Q: What is the target, and where is the site?

A: It is a DUF304 domain-containing protein from a Saprospiraceae bacterium, possibly just one domain. The site combines a helix, a short strand and neighbouring residues. No structure or outcome here is measured: all are computed, with each effect judged from the predicted interface.

Q: The target sequence is: MEPIVYTTPAILWDGAKQLPGQLVLRETELHFHPDTFQKSHLSLIIRLREIDLLEEYLVFDLARNGLRIGSRGQKADLFVMEEVTAFRRALQEQLSRLI

The starting nanobody is: QVQLQESGGGLVQAGGSLRLSCAASGGTISDYNMAWFRQAPGKAREFAAGIFWSDGSTDYEDSVKGRFTISRDNAKNTMYLQMNSLKPEDTAVYYCAANGNPRIRGLKRRVLYDYWGKGTQVTVSS

This is the structural model for those sequences.
Amino acid sequence: MEPIVYTTPAILWDGAKQLPGQLVLRETELHFHPDTFQKSHLSLIIRLREIDLLEEYLVFDLARNGLRIGSRGQKADLFVMEEVTAFRRALQEQLSRLI
Amino acid sequence: QVQLQESGGGLVQAGGSLRLSCAASGGTISDYNMAWFRQAPGKAREFAAGIFWSDGSTDYEDSVKGRFTISRDNAKNTMYLQMNSLKPEDTAVYYCAANGNPRIRGLKRRVLYDYWGKGTQVTVSS
Repeated sequence: MEPIVYTTPAILWDGAKQLPGQLVLRETELHFHPDTFQKSHLSLIIRLREIDLLEEYLVFDLARNGLRIGSRGQKADLFVMEEVTAFRRALQEQLSRLI
Repeated sequence: QVQLQESGGGLVQAGGSLRLSCAASGGTISDYNMAWFRQAPGKAREFAAGIFWSDGSTDYEDSVKGRFTISRDNAKNTMYLQMNSLKPEDTAVYYCAANGNPRIRGLKRRVLYDYWGKGTQVTVSS
């Protein structure tokens, strides 16, 4: 298992519903783990090499704490987190190390 | 927050040359890793050339090596792309892009760049 580079509480959008959990950045993968055991089947793994879209967005037109992450061949995942710019920078540093 | 504006695009015959400019405002270009990307019709936006903030070292996509040269003029706060020996395959919208994180090790991935210009069209006719 790769070491954790950065972790943050985050919300993943599941349609119109918010799914709270933890967003865990590793060296080659990004993992989302729901907080609630009953929703563990909604866990998500994103391979950093496949990311082709990374974009901050306004949540409810109020706070710039949203992050849209697109992977090759998949629709984008929408996250909400408190320190979005710090997470984006940490993610971009890991992305820049991959061949 | 830096703003980027490209200029210098146009129509040119194969074998010709163009120089693109990317003027920056709201930030100092020597604080940024910078790059040129290009998007041909019906294709993804792809890396062409980049320059590291720290030491000014450069990287190029293989198909442009030896023909394209990226450079900066810090006094004018402007990045350039000198394009020589142009081919019809170089026809694209060219975008300048910037990232201010000093810990970035590579230049080639589009998702590394936070700031983008609106693009300038380059058309190379045969």

How do they meet?

A: Through the nanobody's CDR3 loop. Numbering runs sequentially along each chain; here, residues numbered 100 or above are the binder's, and lower ones the target's. The best design so far is the baseline.

Q: Binder R103 lies against target E93, while R105 hydrogen-bonds through its backbone to S96, near R97. What do R103E and R105K do?

A: They are predicted to strengthen binding and become the baseline. K105 keeps the hydrogen bond and rests against R97, while R109 reaches L95. Added packing may help, though E103 now faces a like charge in E93.

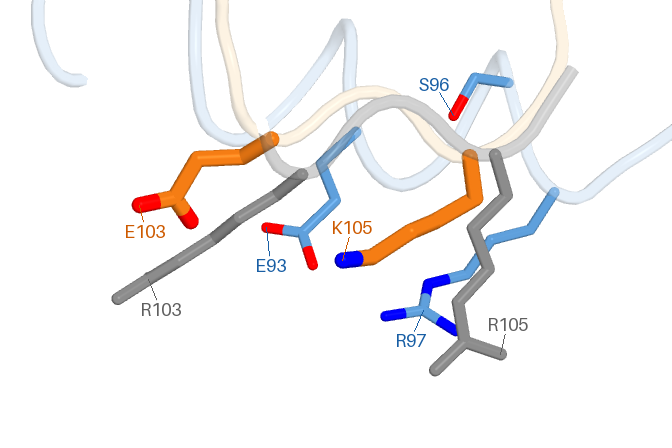
R103E and R105K by target E93, S96 and R97, with old side chains gray, new ones orange and target residues blue. Each close-up shows one of several predicted models, with close polar atoms joined by dashes; the description keeps to bonds found in a majority of the models.

Q: N101 now hydrogen-bonds to Q92 and the R89 backbone. What about N101D?

A: It is predicted to be strongly deleterious. The pose shifts, both bonds vanish and D101 sits beside E93. Losing the amide's hydrogen-bond donor and adding repulsion probably both matter.

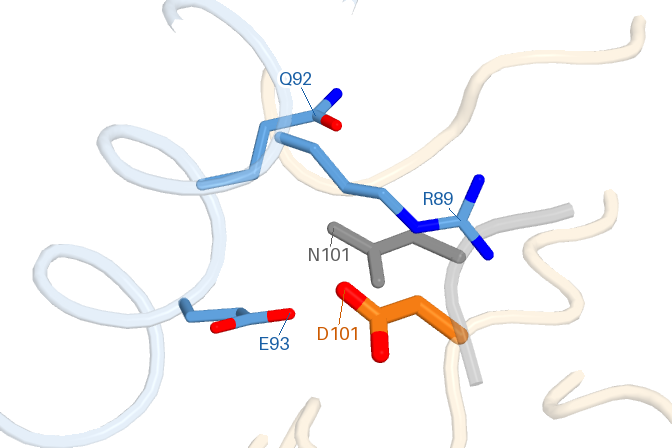
N101D with target R89, Q92 and E93.

Q: P102 grazes R89; D114 forms a salt bridge with R88 and a hydrogen bond with Q92. And P102S with D114Y?

A: The modelled interface deteriorates sharply, leaving no reliable pose. Lost proline rigidity or tyrosine's bulk could be responsible.

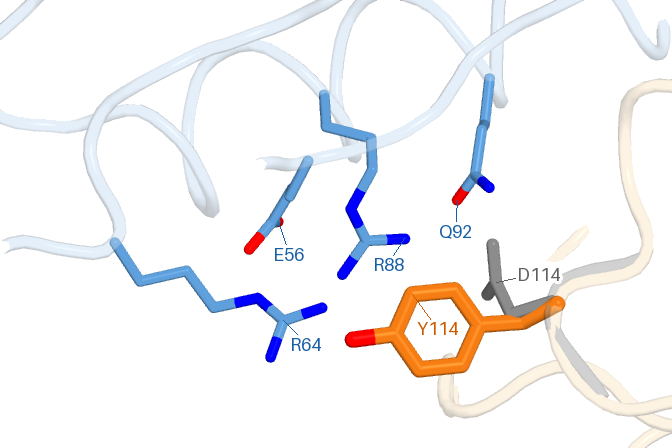
D114Y, overlaid on the baseline pose, near target R88 and Q92.

Q: G100 only brushes R89, and K108 has no lasting contact. How do G100D and K108R fare?

A: They are predicted to be beneficial, and both carry forward. D100 forms a salt bridge with R89, and K105 gains contact with E93. R108 stays unengaged, so the bridge is the likelier, though untested, cause.

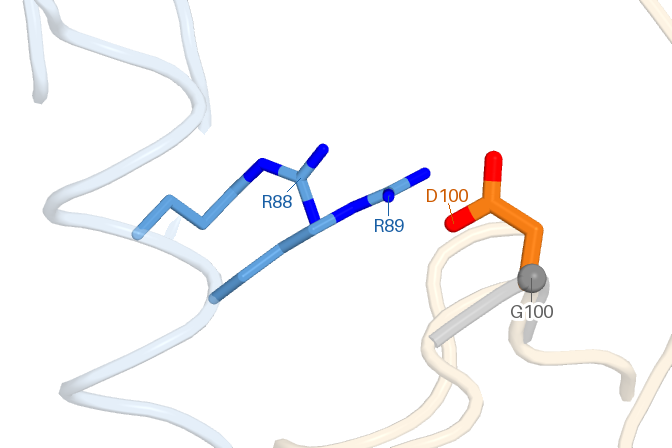
G100D near target R88 and R89.

Q: E103 adjoins E93, and K105 lies against E93 and R97. What follows from E103N with K105Y?

A: The pair is expected to hurt. N103 removes a like-charge pairing and Y105 hydrogen-bonds to R97, but position 105 leaves E93. Lysine's attraction to that glutamate may be worth more.

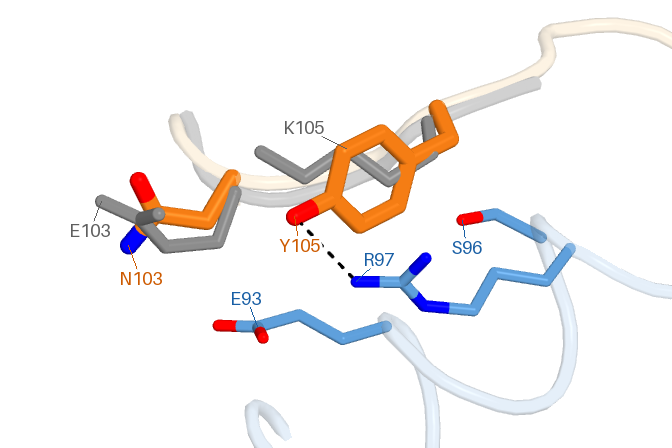
E103N and K105Y with target E93, S96 and R97.

Q: R109 hydrogen-bonds to the backbones of L48, R49 and I51, and D114 pairs with R88. What about R109N and D114K?

A: They are predicted to weaken binding greatly, and no dependable pose emerges. Asparagine is probably too short for those backbone groups, and lysine could repel R88.

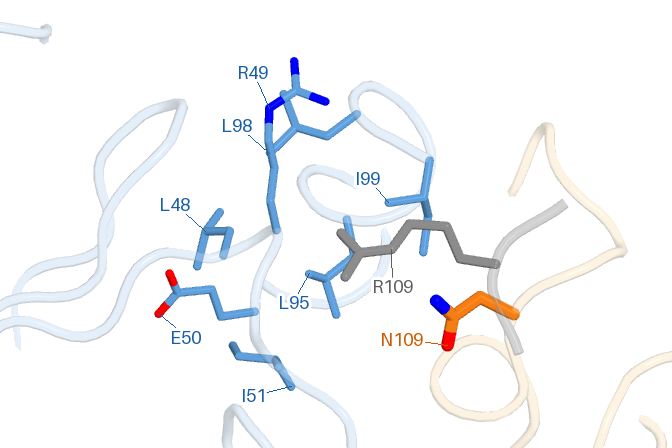
R109N near target L48, R49 and I51.

Q: L112 nestles against Q92, L95 and S96 on the helix. What does L112H do?

A: This mutation alone is predicted to be very harmful, leaving the pose uncertain. A flat, polar ring seems a poor substitute for leucine's branched hydrocarbon here.

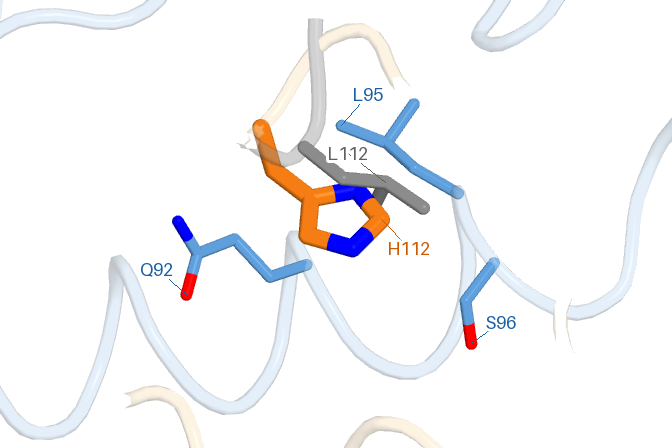
L112H, overlaid on the baseline pose, by target Q92, L95 and S96.

Q: V111 rests on I51, D52 and L53 at the strand, and K105 spans E93 and R97. How about K105F with V111L?

A: The modelled interface deteriorates. L111 adds contacts with L95 and Q92, but F105 leaves E93, and N101 trades its R89 and Q92 hydrogen bonds for one to E93. That rearrangement may outweigh the extra packing.

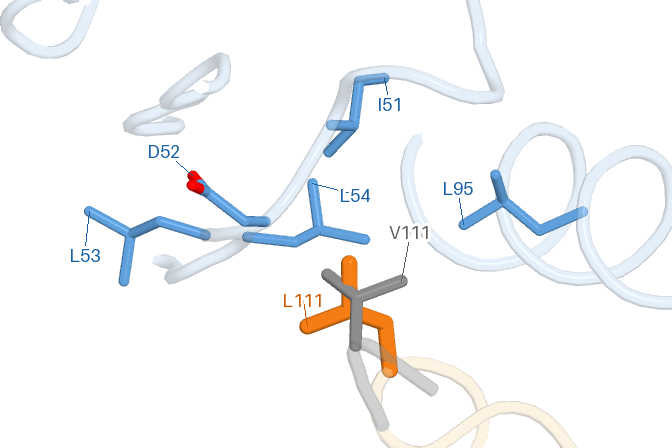
V111L among target I51, D52, L53 and L95.

Q: D100 pairs with R89, and K105 touches E93 and R97. What if they mutate, as D100E and K105W?

A: This mutant is expected to hurt badly. E100 reaches both R88 and R89, yet W105 misses E93, and N101 and I104 lose contacts with Q92. Tryptophan's bulk may disturb the loop, though its effect is not isolated.

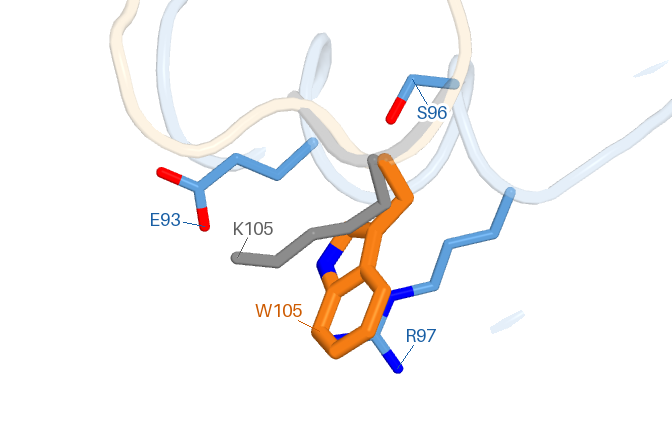
K105W with target E93, S96 and R97.

Q: P102 skims R89, and G106 makes a backbone-to-backbone hydrogen bond with S96. And P102K with G106A?

A: They are predicted to be deleterious. K102 finds no stable partner, A106 loses the bond, and N101 releases Q92. Glycine may permit a backbone shape that alanine resists.

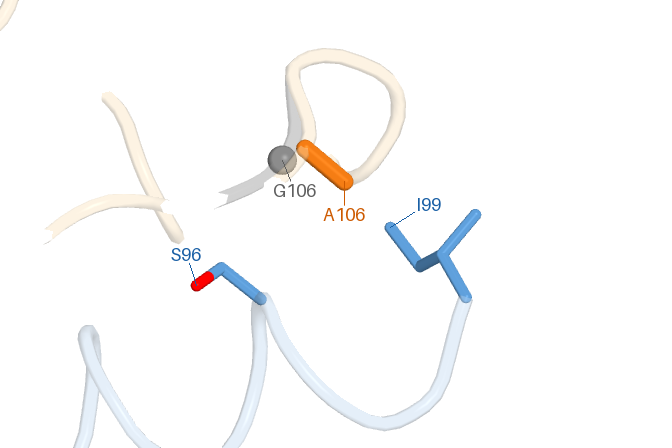
G106A near target S96 and I99.

Q: G106 bonds to S96, and R109 to the backbone around R49. What comes of G106L and R109P?

A: Binding is predicted to weaken drastically, with no trustworthy pose. Proline cannot donate arginine's hydrogen bonds, and both mutations could restrict the loop's shape.

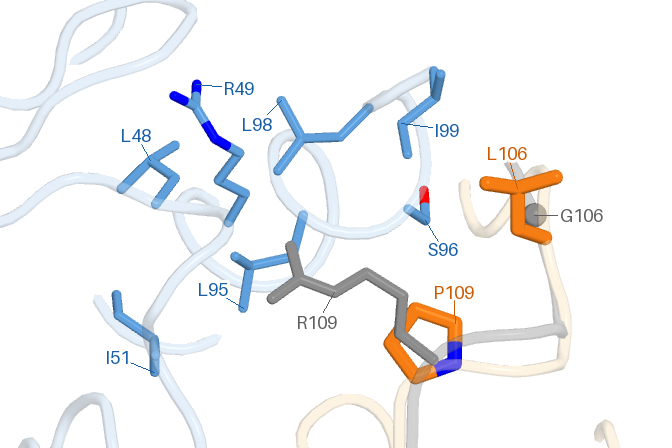
G106L and R109P near target L48, R49, I51 and S96.

Q: R109 and L112 both touch L95, with L112 also against Q92 and S96. What about R109I and L112A?

A: The prediction is that they are severely harmful. I109 keeps L95 but loses the backbone hydrogen bonds, while A112 scarcely reaches Q92. Both losses plausibly contribute.

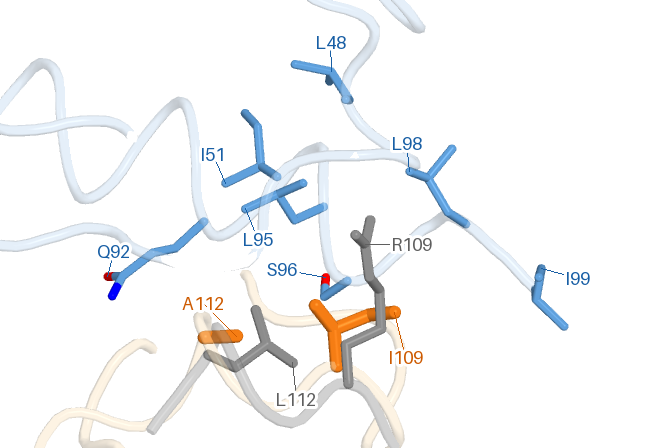
R109I and L112A near target L48, I51, Q92, L95 and S96.

Q: N101 hydrogen-bonds to Q92 and the R89 backbone. How does N101F fare?

A: It is predicted to weaken binding. The ring lies across R89, Q92 and E93 without those bonds, and E103, I104 and K105 each lose a helix contact. As with N101D, the neutral amide seems hard to replace.

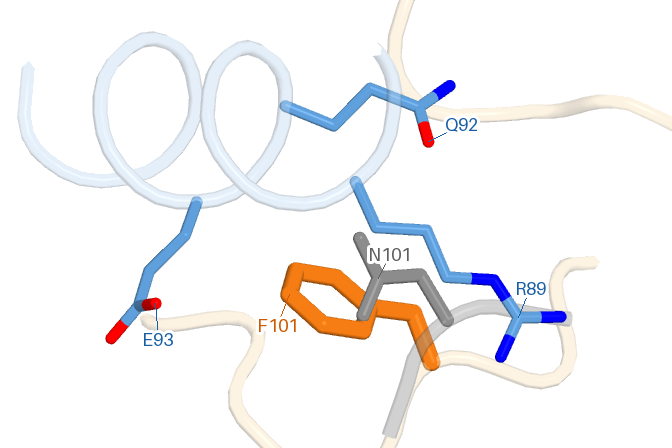
N101F with target R89, Q92 and E93.

Q: D100 bridges to R89, which P102 lightly touches. What do D100Y and P102T do?

A: They are expected to hurt. Y100 contacts R89 only through a backbone hydrogen bond, and T102 has no consistent partner. The missing negative charge is a plausible cause, although proline is lost too.

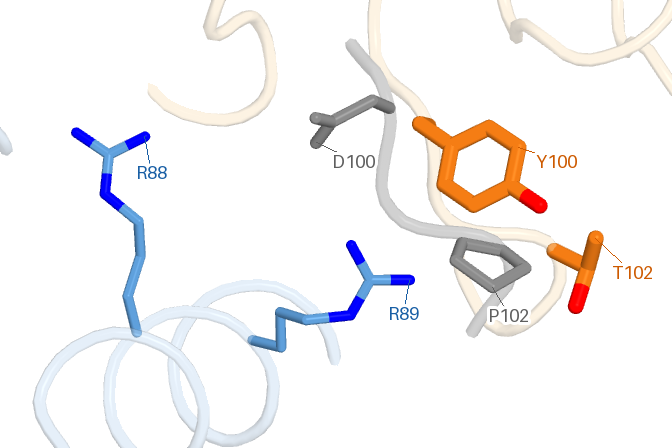
D100Y and P102T near target R88 and R89.

Q: V111 sits on the strand and D114 pairs with R88. How about V111F with D114I?

A: The modelled interface deteriorates so much that no convincing pose remains. Phenylalanine may crowd the strand, and isoleucine offers R88 no polar partner.

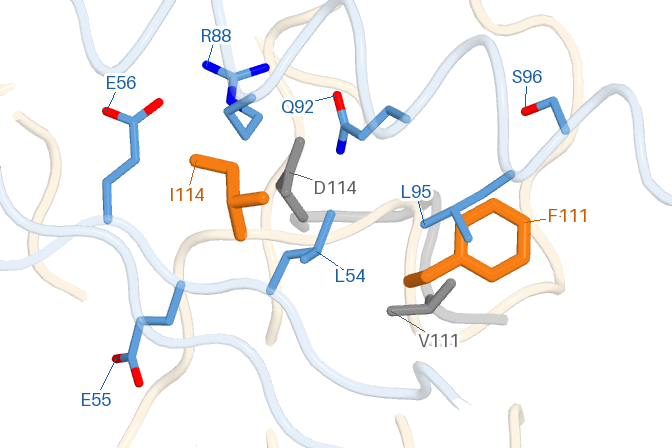
V111F and D114I near target L54, R88, Q92 and L95.

Q: V111 contacts the strand and L112 the helix. And V111L with L112S?

A: The pair is predicted to be highly deleterious, with the pose unresolved. V111L retained a pose alongside K105F, so suspicion falls on small, polar serine, in keeping with the other replacements of L112.

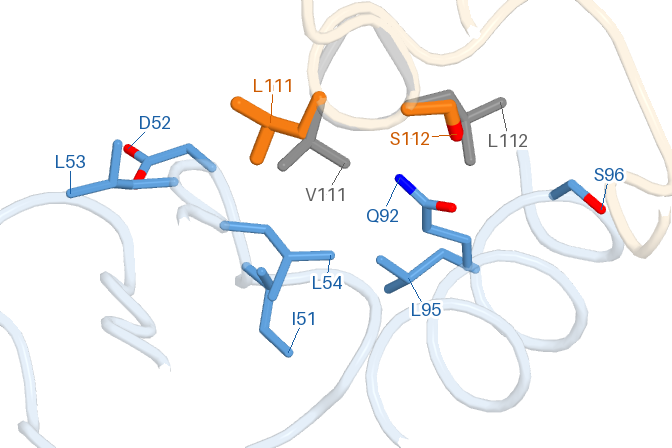
V111L and L112S, overlaid on the baseline pose, near target D52, L53, Q92 and L95.

Q: K105 lies against E93 and R97, and R109 holds the backbone around R49. What about K105T and R109G?

A: They are predicted to be harmful. T105 hydrogen-bonds to S96 but leaves E93 and R97, and G109 merely brushes I99. Lost reach probably matters, though the contacts do not explain why this is milder than other mutants at 109.

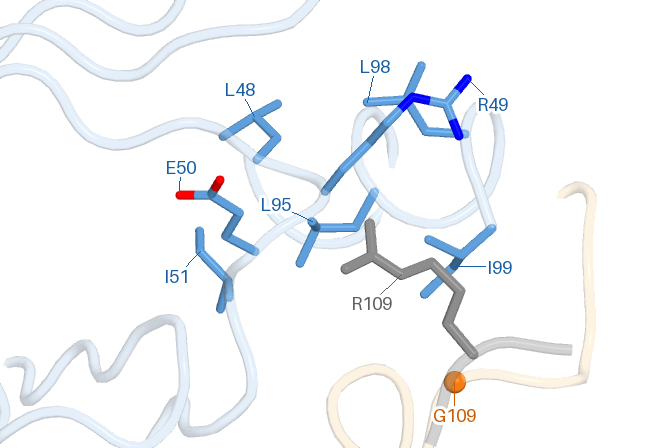
R109G near target L48, R49, I51 and I99.

Q: D114 forms a salt bridge with R88. What does D114G do?

A: It is expected to help, and becomes the baseline. G114 makes no lasting contact, but D100 takes over R88 and hydrogen-bonds through its backbone to R89. L112 gains a backbone bond to Q92 while leaving L95. Removing the side chain may let the loop resettle, so the earlier setbacks involving 114 could reflect bulk or the accompanying mutations more than a lost bridge.

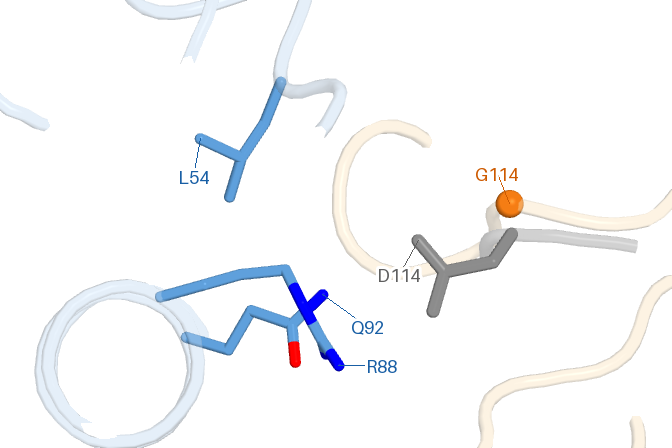
D114G near target L54, R88 and Q92.

Q: Which design is best overall?

A: That one, combining G100D, R103E, R105K, K108R and D114G. It is predicted to bind far more strongly than the start, with a confidently modelled interface.

Its sequence is: QVQLQESGGGLVQAGGSLRLSCAASGGTISDYNMAWFRQAPGKAREFAAGIFWSDGSTDYEDSVKGRFTISRDNAKNTMYLQMNSLKPEDTAVYYCAANDNPEIKGLRRRVLYGYWGKGTQVTVSS

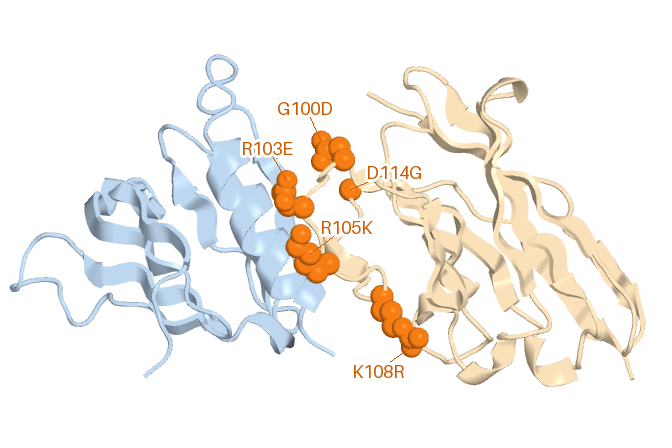
The final complex, target pale blue and binder pale orange, with side chains that differ from the start as orange spheres.

Q: What does this target want from a binder?

A: Along the helix, the predictions favor aspartate at binder position 100 for target R88 and R89, a neutral amide at 101 for Q92 and the R89 backbone, and leucine at 112 against Q92 and S96. Single mutations support the choices at 101 and 112, and glycine at 114. I104 also contacts the helix but is never varied.

Evidence from paired mutations favors lysine at 105 by E93 and R97, glycine at 106, arginine at 109 for the backbone around R49, and compact valine at 111 against the strand. The individual value of E103, R108 and P102 remains unclear.

The predictions argue against an acid or ring at 101, aromatics at 105, small or polar residues at 112, and giving up hydrogen bonds merely for more packing.